Interviewer: Which surface does the binder cover? The target is the Jg6952 protein from Pararge aegeria aegeria, or possibly one domain of it, and the design is a 64-residue minibinder.

Target: MQKEVARRITNGWKTYWSLREAMKDNELHINLKSKLFNTCILPVLTYGCQSWSLNQETSNKLATSQYAMERSMLNIRKYDRVKKALIRNKTKTTDVINKIKRLKWRLAGHMERGHEKWSKKVTWWYPREG

Starting binder: RRRVYVVATDEDNPDIVRFVKILGRVIRRLRSSGDRDELRNRALDFLVDLGDDDTDFRVYIYPV

Folding the sequences together gives this model.
Amino acid sequence: MQKEVARRITNGWKTYWSLREAMKDNELHINLKSKLFNTCILPVLTYGCQSWSLNQETSNKLATSQYAMERSMLNIRKYDRVKKALIRNKTKTTDVINKIKRLKWRLAGHMERGHEKWSKKVTWWYPREG
Amino acid sequence: RRRVYVVATDEDNPDIVRFVKILGRVIRRLRSSGDRDELRNRALDFLVDLGDDDTDFRVYIYPV
């Protein structure tokens, strides 16, 4: 399992550097870089994740890799000591662990889009009774 | 022979125009291979989605 996660991380970085002209451009707004990340890199990182048994170690490796890519997109070095929460707040990229959880949940059942799922379930299921 | 897709946009925002030009150039440089084909397709899908209903601009993809 750890070997597959490591392979996905390696392929994710390979994809990232294939997009370097956009990701490293200092004039592009971070929102555009983040949309590109979500569309092109997250699927590489999460490919085949439905069959994974994630533990703390492999989850940390994935999360750390995403933060490293985000720092690169923001042109921040590790020695700048920017807090992870601030990095994610600026990029607003989809968290890779949350993405994996959603993909696994979709396989085990179905999940409708967004927040409407919560409201729909409460609205539809609750009024009846009887 | 695979076609290169150039993306034009009627958007005035220079950040969008610059991004479309950069990503179009990246797509043109990608060699045809299994992994590169998937990246190219995702980048094209991204460009189409960039000009969706939530924006007041279009992204034109010209396949020839």
């Amino acid at each position: 399992m750890q070997k597959e996660v490591a392979r996905r991380i390696t392929n994710g970085w390979k994809t990232y550097w294939s997009l370097r002209e956009a990701m490293k451009d200092n004039e592009l707004h971070i929102n555009l870089k983040s949309k590109l990340f979500n569309t092109c890199i997250l699927p590489v990182l999460t490919y085949g994740c439905q069959s994974w048994s994630l533990n703390q170690e492999t989850s940390n490796k994935l999360a750390t890799s995403q933060y490293a890519m985000e720092r690169s997109m923001l042109n921040i070095r590790k020695y700048d000591r920017v807090k992870k929460a601030l990095i994610r707040n600026k990029t607003k990229t989809t968290d890779v662990i949350n993405k994996i959880k959603r993909l696994k949940w979709r396989l085990a059942g179905h999940m409708e889009r967004g927040h409407e799922k919560w409201s729909k379930k409460v609205t539809w299921w609750y009024p009846r009774e009887g | 022979r695979r076609r290169v897709y150039v993306v034009a946009t009627d958007e005035d925002n220079p950040d969008i125009v610059r991004f479309v030009k950069i990503l179009g150039r990246v797509i043109r440089r990608l060699r045809s291979s299994g992994d590169r084909d998937e990246l190219r397709n995702r980048a094209l899908d991204f460009l189409v989605d960039l000009g969706d209903d939530d924006t007041d601009f279009r992204v034109y993809i010209y396949p020839v």

Designer: It covers a largely helical patch. The binder's first helix lies over the target's Leu28, Leu32 and Leu36, with arginines reaching the acidic Glu21, Asp25 and Glu27 alongside. Its second helix meets target Thr39, Cys40 and Pro43. All structures and binding outcomes here are computed, not measured, and may be mistaken.

Interviewer: What does R18S/F19Y/F46H/L50D do to the binder?

Designer: The modelled interface deteriorates, and the mutant cannot be placed reliably. In the parent sequence, Arg18 forms salt bridges with target Asp25 and Glu27, while Phe19 and Phe46 cover largely hydrophobic surface. Losing that charge and adding polar groups could both hurt.

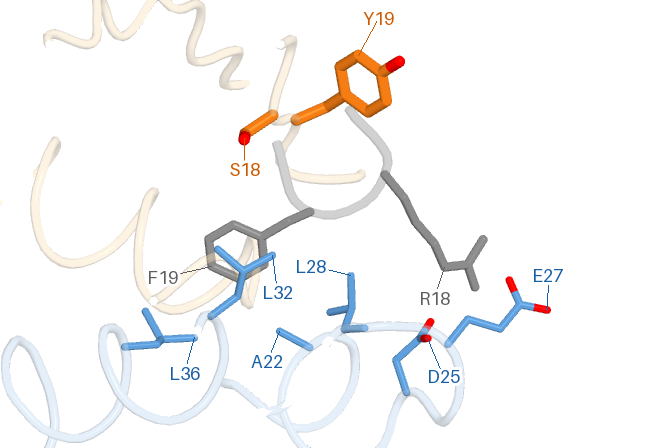
F19Y and R18S overlaid on the parent pose near target Asp25, Glu27 and Leu28, with old side chains gray, new ones orange and target residues blue. Only one of the repeated predictions is pictured each time, with dashes for its possible hydrogen bonds; a bond that most other predictions lack is treated as absent in the text.

Interviewer: And F19E alone?

Designer: It is predicted to bind worse, with no trustworthy pose. The binder's Phe19 rests against target Leu28 and Leu32, which probably offer a carboxylate nothing in return for the water it must shed.

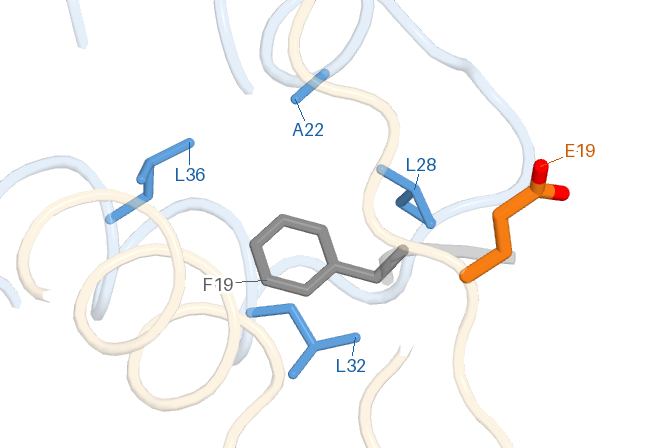
F19E overlaid on the parent pose beside target Leu28, Leu32 and Leu36.

Interviewer: How does D15N/R28N/R36E/G51A fare?

Designer: The modelled interaction gets stronger, so this becomes the parent sequence. The pose shifts, and where binder Asp15 only grazed the target, Asn15 hydrogen-bonds to the backbone of Glu27 and His29 and lies against Leu28. An amide can donate hydrogen bonds that aspartate cannot, though the mutation isn't tested alone. On the binder, Glu36 gives up a hydrogen bond to target Ser18, Ala51 brushes target Val122, and position 28 stays clear.

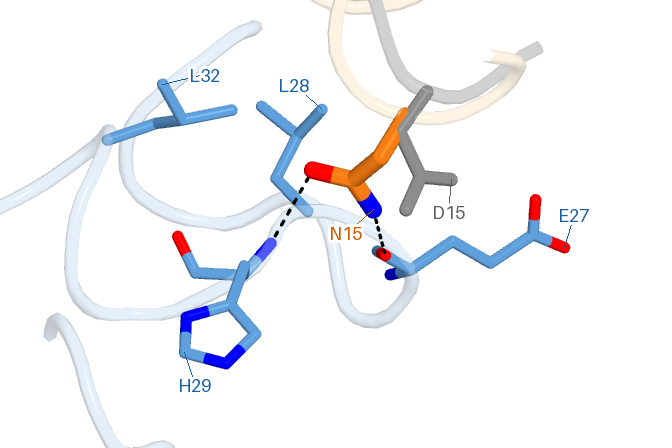
D15N near target Glu27, Leu28 and His29, with the old binder overlaid on the new pose.

Interviewer: What about F19H/Y62E?

Designer: This mutant is much less likely to bind, by the model, and finds no dependable pose. Binder Tyr62 has no steady contact here, so suspicion falls on replacing Phe19, which now also reaches target Leu36, with a smaller, polar ring.

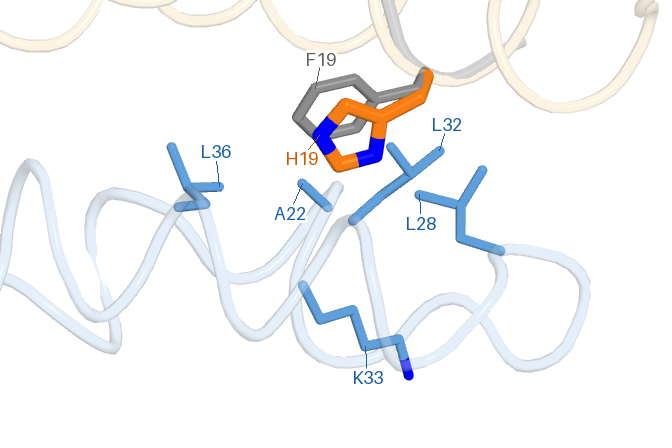
F19H beside target Leu28, Leu32 and Leu36.

Interviewer: What comes of A43V, in the second helix?

Designer: The modelled interface improves, and Val43 is kept. Alanine skims target Cys40; valine also reaches Leu19, perhaps filling a small hydrophobic gap. As the pose shifts, binder Arg29 gains a hydrogen bond to the backbone of target Ser18, although it nears the like charge of Arg20, and binder Arg25 loses its salt bridge to target Glu21.

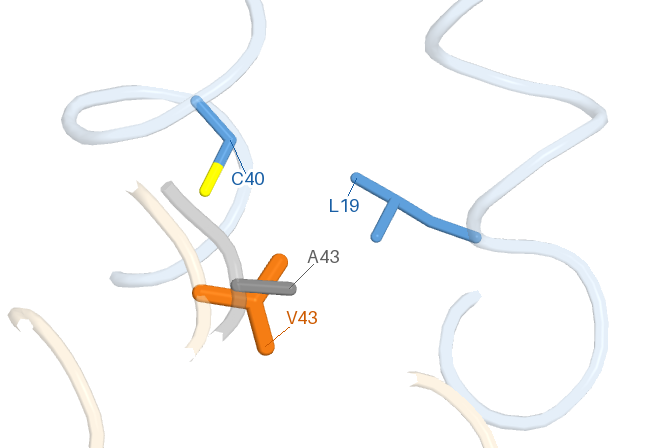
A43V with target Leu19 and Cys40.

Interviewer: Where does R2K/I22P/A51L/T55V lead?

Designer: To far worse predicted binding, with no credible placement. The binder's Ile22 nestles among target Glu21, Ala22, Asp25 and Leu28. Proline would sacrifice that fit and could kink the helix, making it the likeliest cause, though not an isolated one.

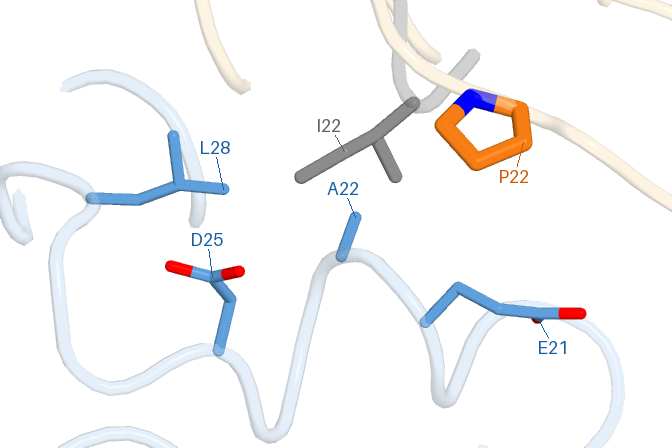
I22P overlaid on the parent pose near target Glu21, Ala22, Asp25 and Leu28.

Interviewer: And G34P/F46V?

Designer: That mutant is predicted to bind better and becomes the parent sequence. Binder Val46 meets the same target residues as phenylalanine, Lys35, Leu36 and Thr39, while Pro34 sits in a loop without steady contact. Less bulk may let the helix settle, or proline may stiffen the loop. Binder Arg42 and Leu44 gain contact with target Thr39 and Trp124 respectively, and Arg25 regains its salt bridge, though binder Asp35 loses one with target Lys14.

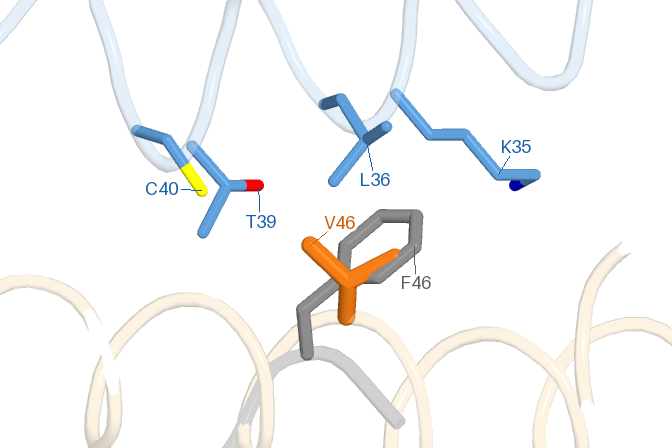
F46V against target Lys35, Leu36 and Thr39.

Interviewer: How about R25Q/V46M/F57L/Y60H?

Designer: Predicted binding is about the same, so the parent sequence stays. Binder Met46 covers the same residues as valine, suggesting some latitude in hydrophobic shape. Gln25 drops the salt bridge to target Glu21, and neither Leu57 nor His60 engages the target.

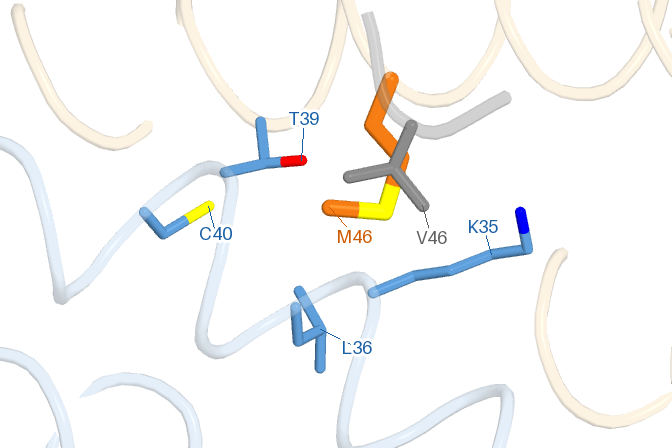
V46M against target Lys35, Leu36 and Thr39.

Interviewer: What happens with L47H/V59Q?

Designer: The modelled interaction gets weaker. Binder Val59 pairs backbone to backbone with target Thr123, and Leu47 lightly touches Val122; both contacts vanish as the pose shifts. Glutamine has the same backbone groups, so the effect is presumably indirect, perhaps through poorer support for the binder's strand.

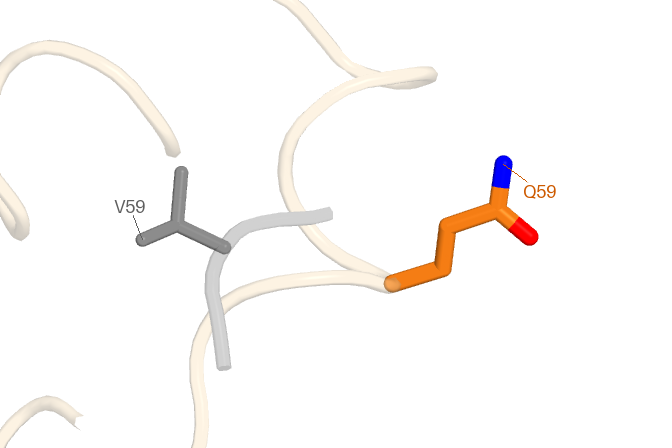
V59Q, with the old binder overlaid on the new pose and no target residue close enough to draw.

Interviewer: And R18K/F19Y/N41Y/Y62K?

Designer: The modelled interface deteriorates sharply, despite new contacts. Binder Lys18 forms salt bridges with target Asp25 and Glu27, Tyr41 reaches target Trp118, and Lys62 stays clear. Tyr19 hydrogen-bonds to the backbone of target His29 but leaves Leu36, and binder Asn15 loses its backbone partners. The tyrosine hydroxyl may be competing with Asn15.

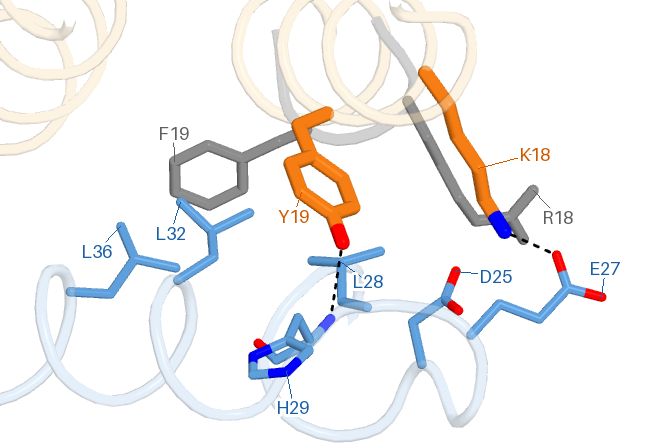
F19Y and R18K near target Asp25, Glu27, His29 and Leu32.

Interviewer: What does the model make of N15S/F19W?

Designer: It rates the mutant less likely to bind. Binder Ser15 makes none of asparagine's hydrogen bonds, perhaps being too short. Trp19, like tyrosine, trades target Leu36 for His29, and the pose shifts. Either mutation could be responsible.

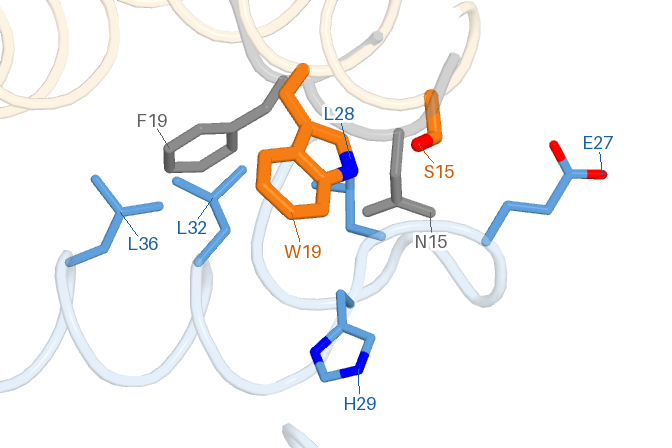
F19W and N15S near target Glu27, Leu28, His29 and Leu32.

Interviewer: What about R1H/V43Q?

Designer: Predicted binding is much worse. Binder position 1 makes no steady contact either way, but Gln43 meets target Thr15 in place of Leu19 and Cys40. The pose moves and binder Asn15 loses its hydrogen bonds. A long polar side chain probably fits poorly where alanine or valine sits.

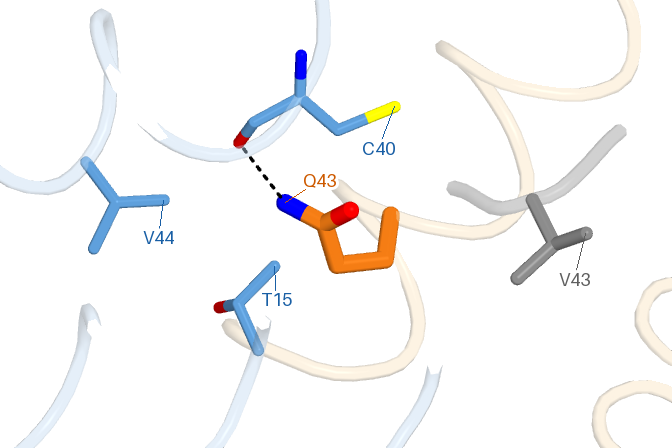
V43Q near target Thr15, Cys40 and Val44, with the old binder overlaid on the new pose.

Interviewer: And V26I?

Designer: The modelled interaction is essentially unchanged, and the mutation is set aside. The extra methyl group firms up a faint contact with target Leu19, while binder Leu44 loses touch with target Trp124.

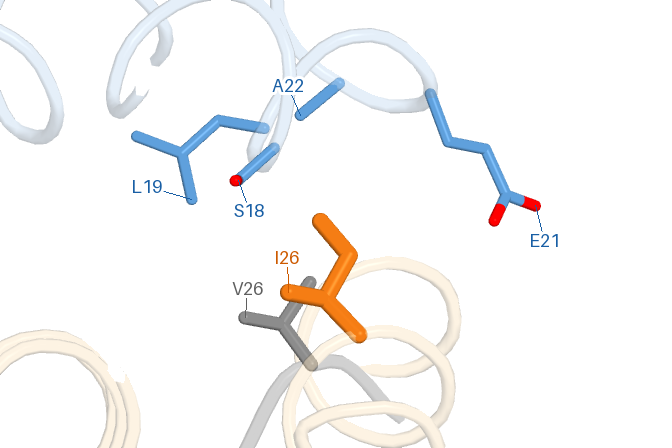
V26I beside target Leu19 and Glu21.

Interviewer: What does R42Q do?

Designer: By the model, it makes binding far less likely. Binder Arg42 stretches across target Thr39, Cys40 and Pro43, which glutamine only skims. No salt bridge is involved at this position, so arginine's length and broad, flat tip may be what count.

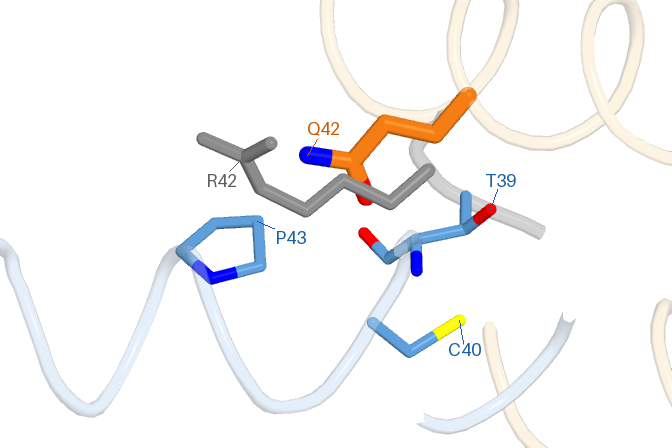
R42Q beside target Thr39, Cys40 and Pro43.

Interviewer: How does V26I/R31A/V48Q/F57L turn out?

Designer: The modelled interface improves, giving a new parent sequence. Binder Ile26 contacts target Leu19 and Glu21, and Gln48 lies against target Lys117, whereas valine met Trp118 and Val122. Ala31 stays clear, and Leu57 still grazes target Lys121. Since V26I alone is neutral, the gain seems to need something else in the set, but the contacts don't reveal what.

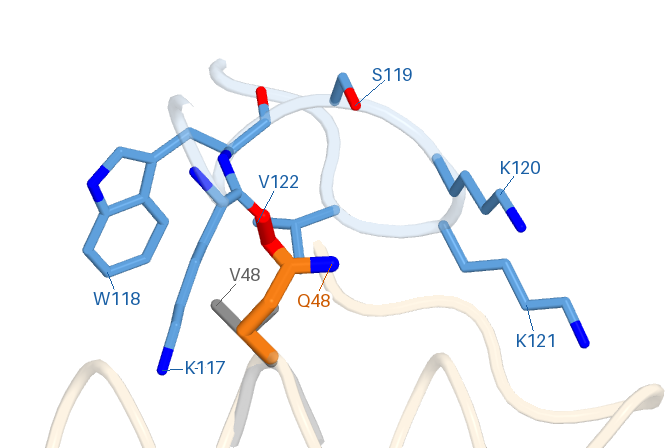
V48Q near target Lys117, Trp118 and Val122.

Interviewer: And V59D?

Designer: It is predicted to bind worse. Binder Val59's backbone hydrogen bonds with target Lys121 and Thr123 disappear, and the pose shifts. Aspartate, like glutamine, is polar and less suited to strands than valine, which may explain the lost pairing.

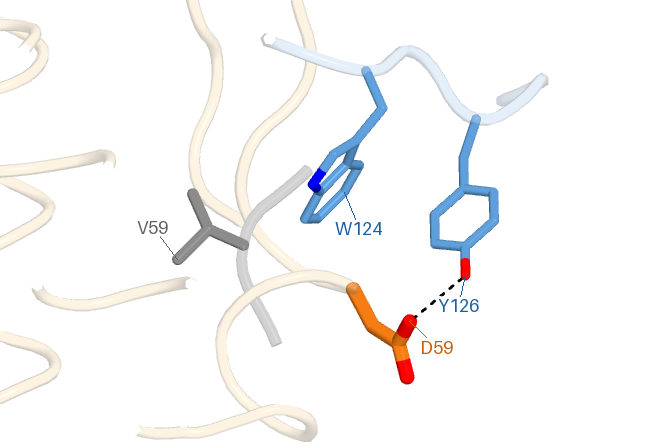
V59D near target Trp124 and Tyr126, with the old binder overlaid on the new pose.

Interviewer: What about V6R, in the first strand?

Designer: The modelled interaction weakens. Neither residue touches the target steadily, so the contacts don't explain it; arginine might disturb the binder's own fold.

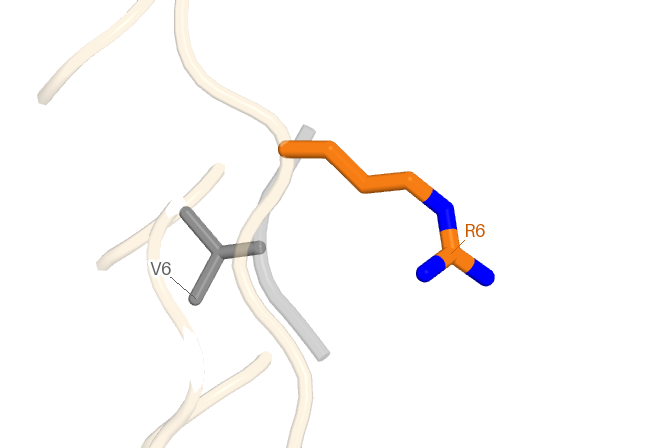
V6R, with the old binder overlaid on the new pose and no target residue close enough to draw.

Interviewer: And I16V?

Designer: Predicted binding hardly changes, and the parent sequence stands. Both side chains rest on target Leu32, so isoleucine's extra methyl group appears dispensable.

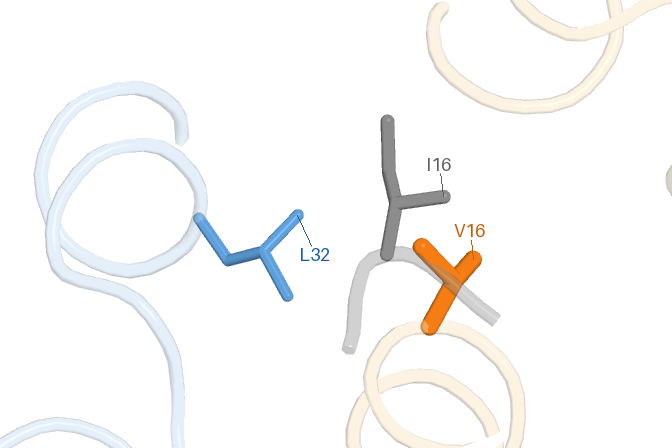
I16V against target Leu32.

Interviewer: Which design comes out best overall?

Designer: The one combining D15N/R28N/R36E/G51A, A43V, G34P/F46V and V26I/R31A/V48Q/F57L. It is predicted to bind far better than the start, with a confidently modelled interface.

Final binder: RRRVYVVATDEDNPNIVRFVKILGRIINRLASSPDEDELRNRVLDVLQDLADDDTDLRVYIYPV

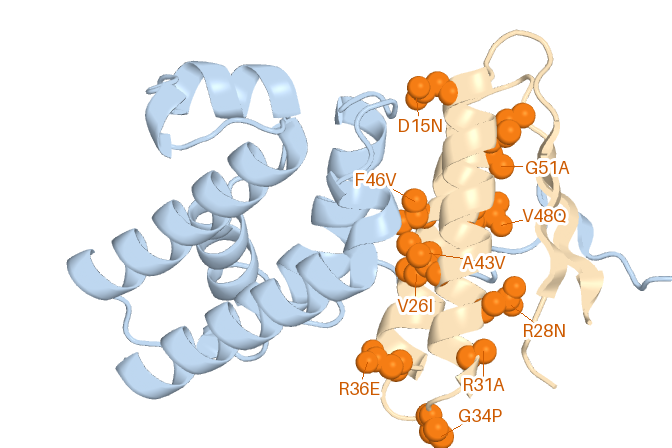
The final complex, with the target pale blue, the binder pale orange and side chains that differ from the start as orange spheres.

Interviewer: So what does this target want from a binder?

Designer: The predictions favor hydrophobic cover for the target's leucines, bordered by polar contacts. On the binder's first helix, that means Phe19 over Leu28, Leu32 and Leu36, supported by Ile22, Leu23 and isoleucine or valine at 16. Binder Asn15 bonds to the target's backbone, while Arg18 and Arg29 meet its acidic residues.

On the second helix, the predictions favor Arg42 lying across target Thr39, Cys40 and Pro43, with Leu39 nearby, a compact valine at 43 and a hydrophobic residue such as valine or methionine at 46. Binder Val59 and Ile61 pair through their backbones with the target's stretch from Lys121 to Trp125.

They disfavor glutamate at binder position 19, glutamine at 42, aspartate at 59 and arginine at 6. With less certainty, because these come with other mutations, avoid other rings at 19, serine at 15, proline at 22 and glutamine at 43 or 59.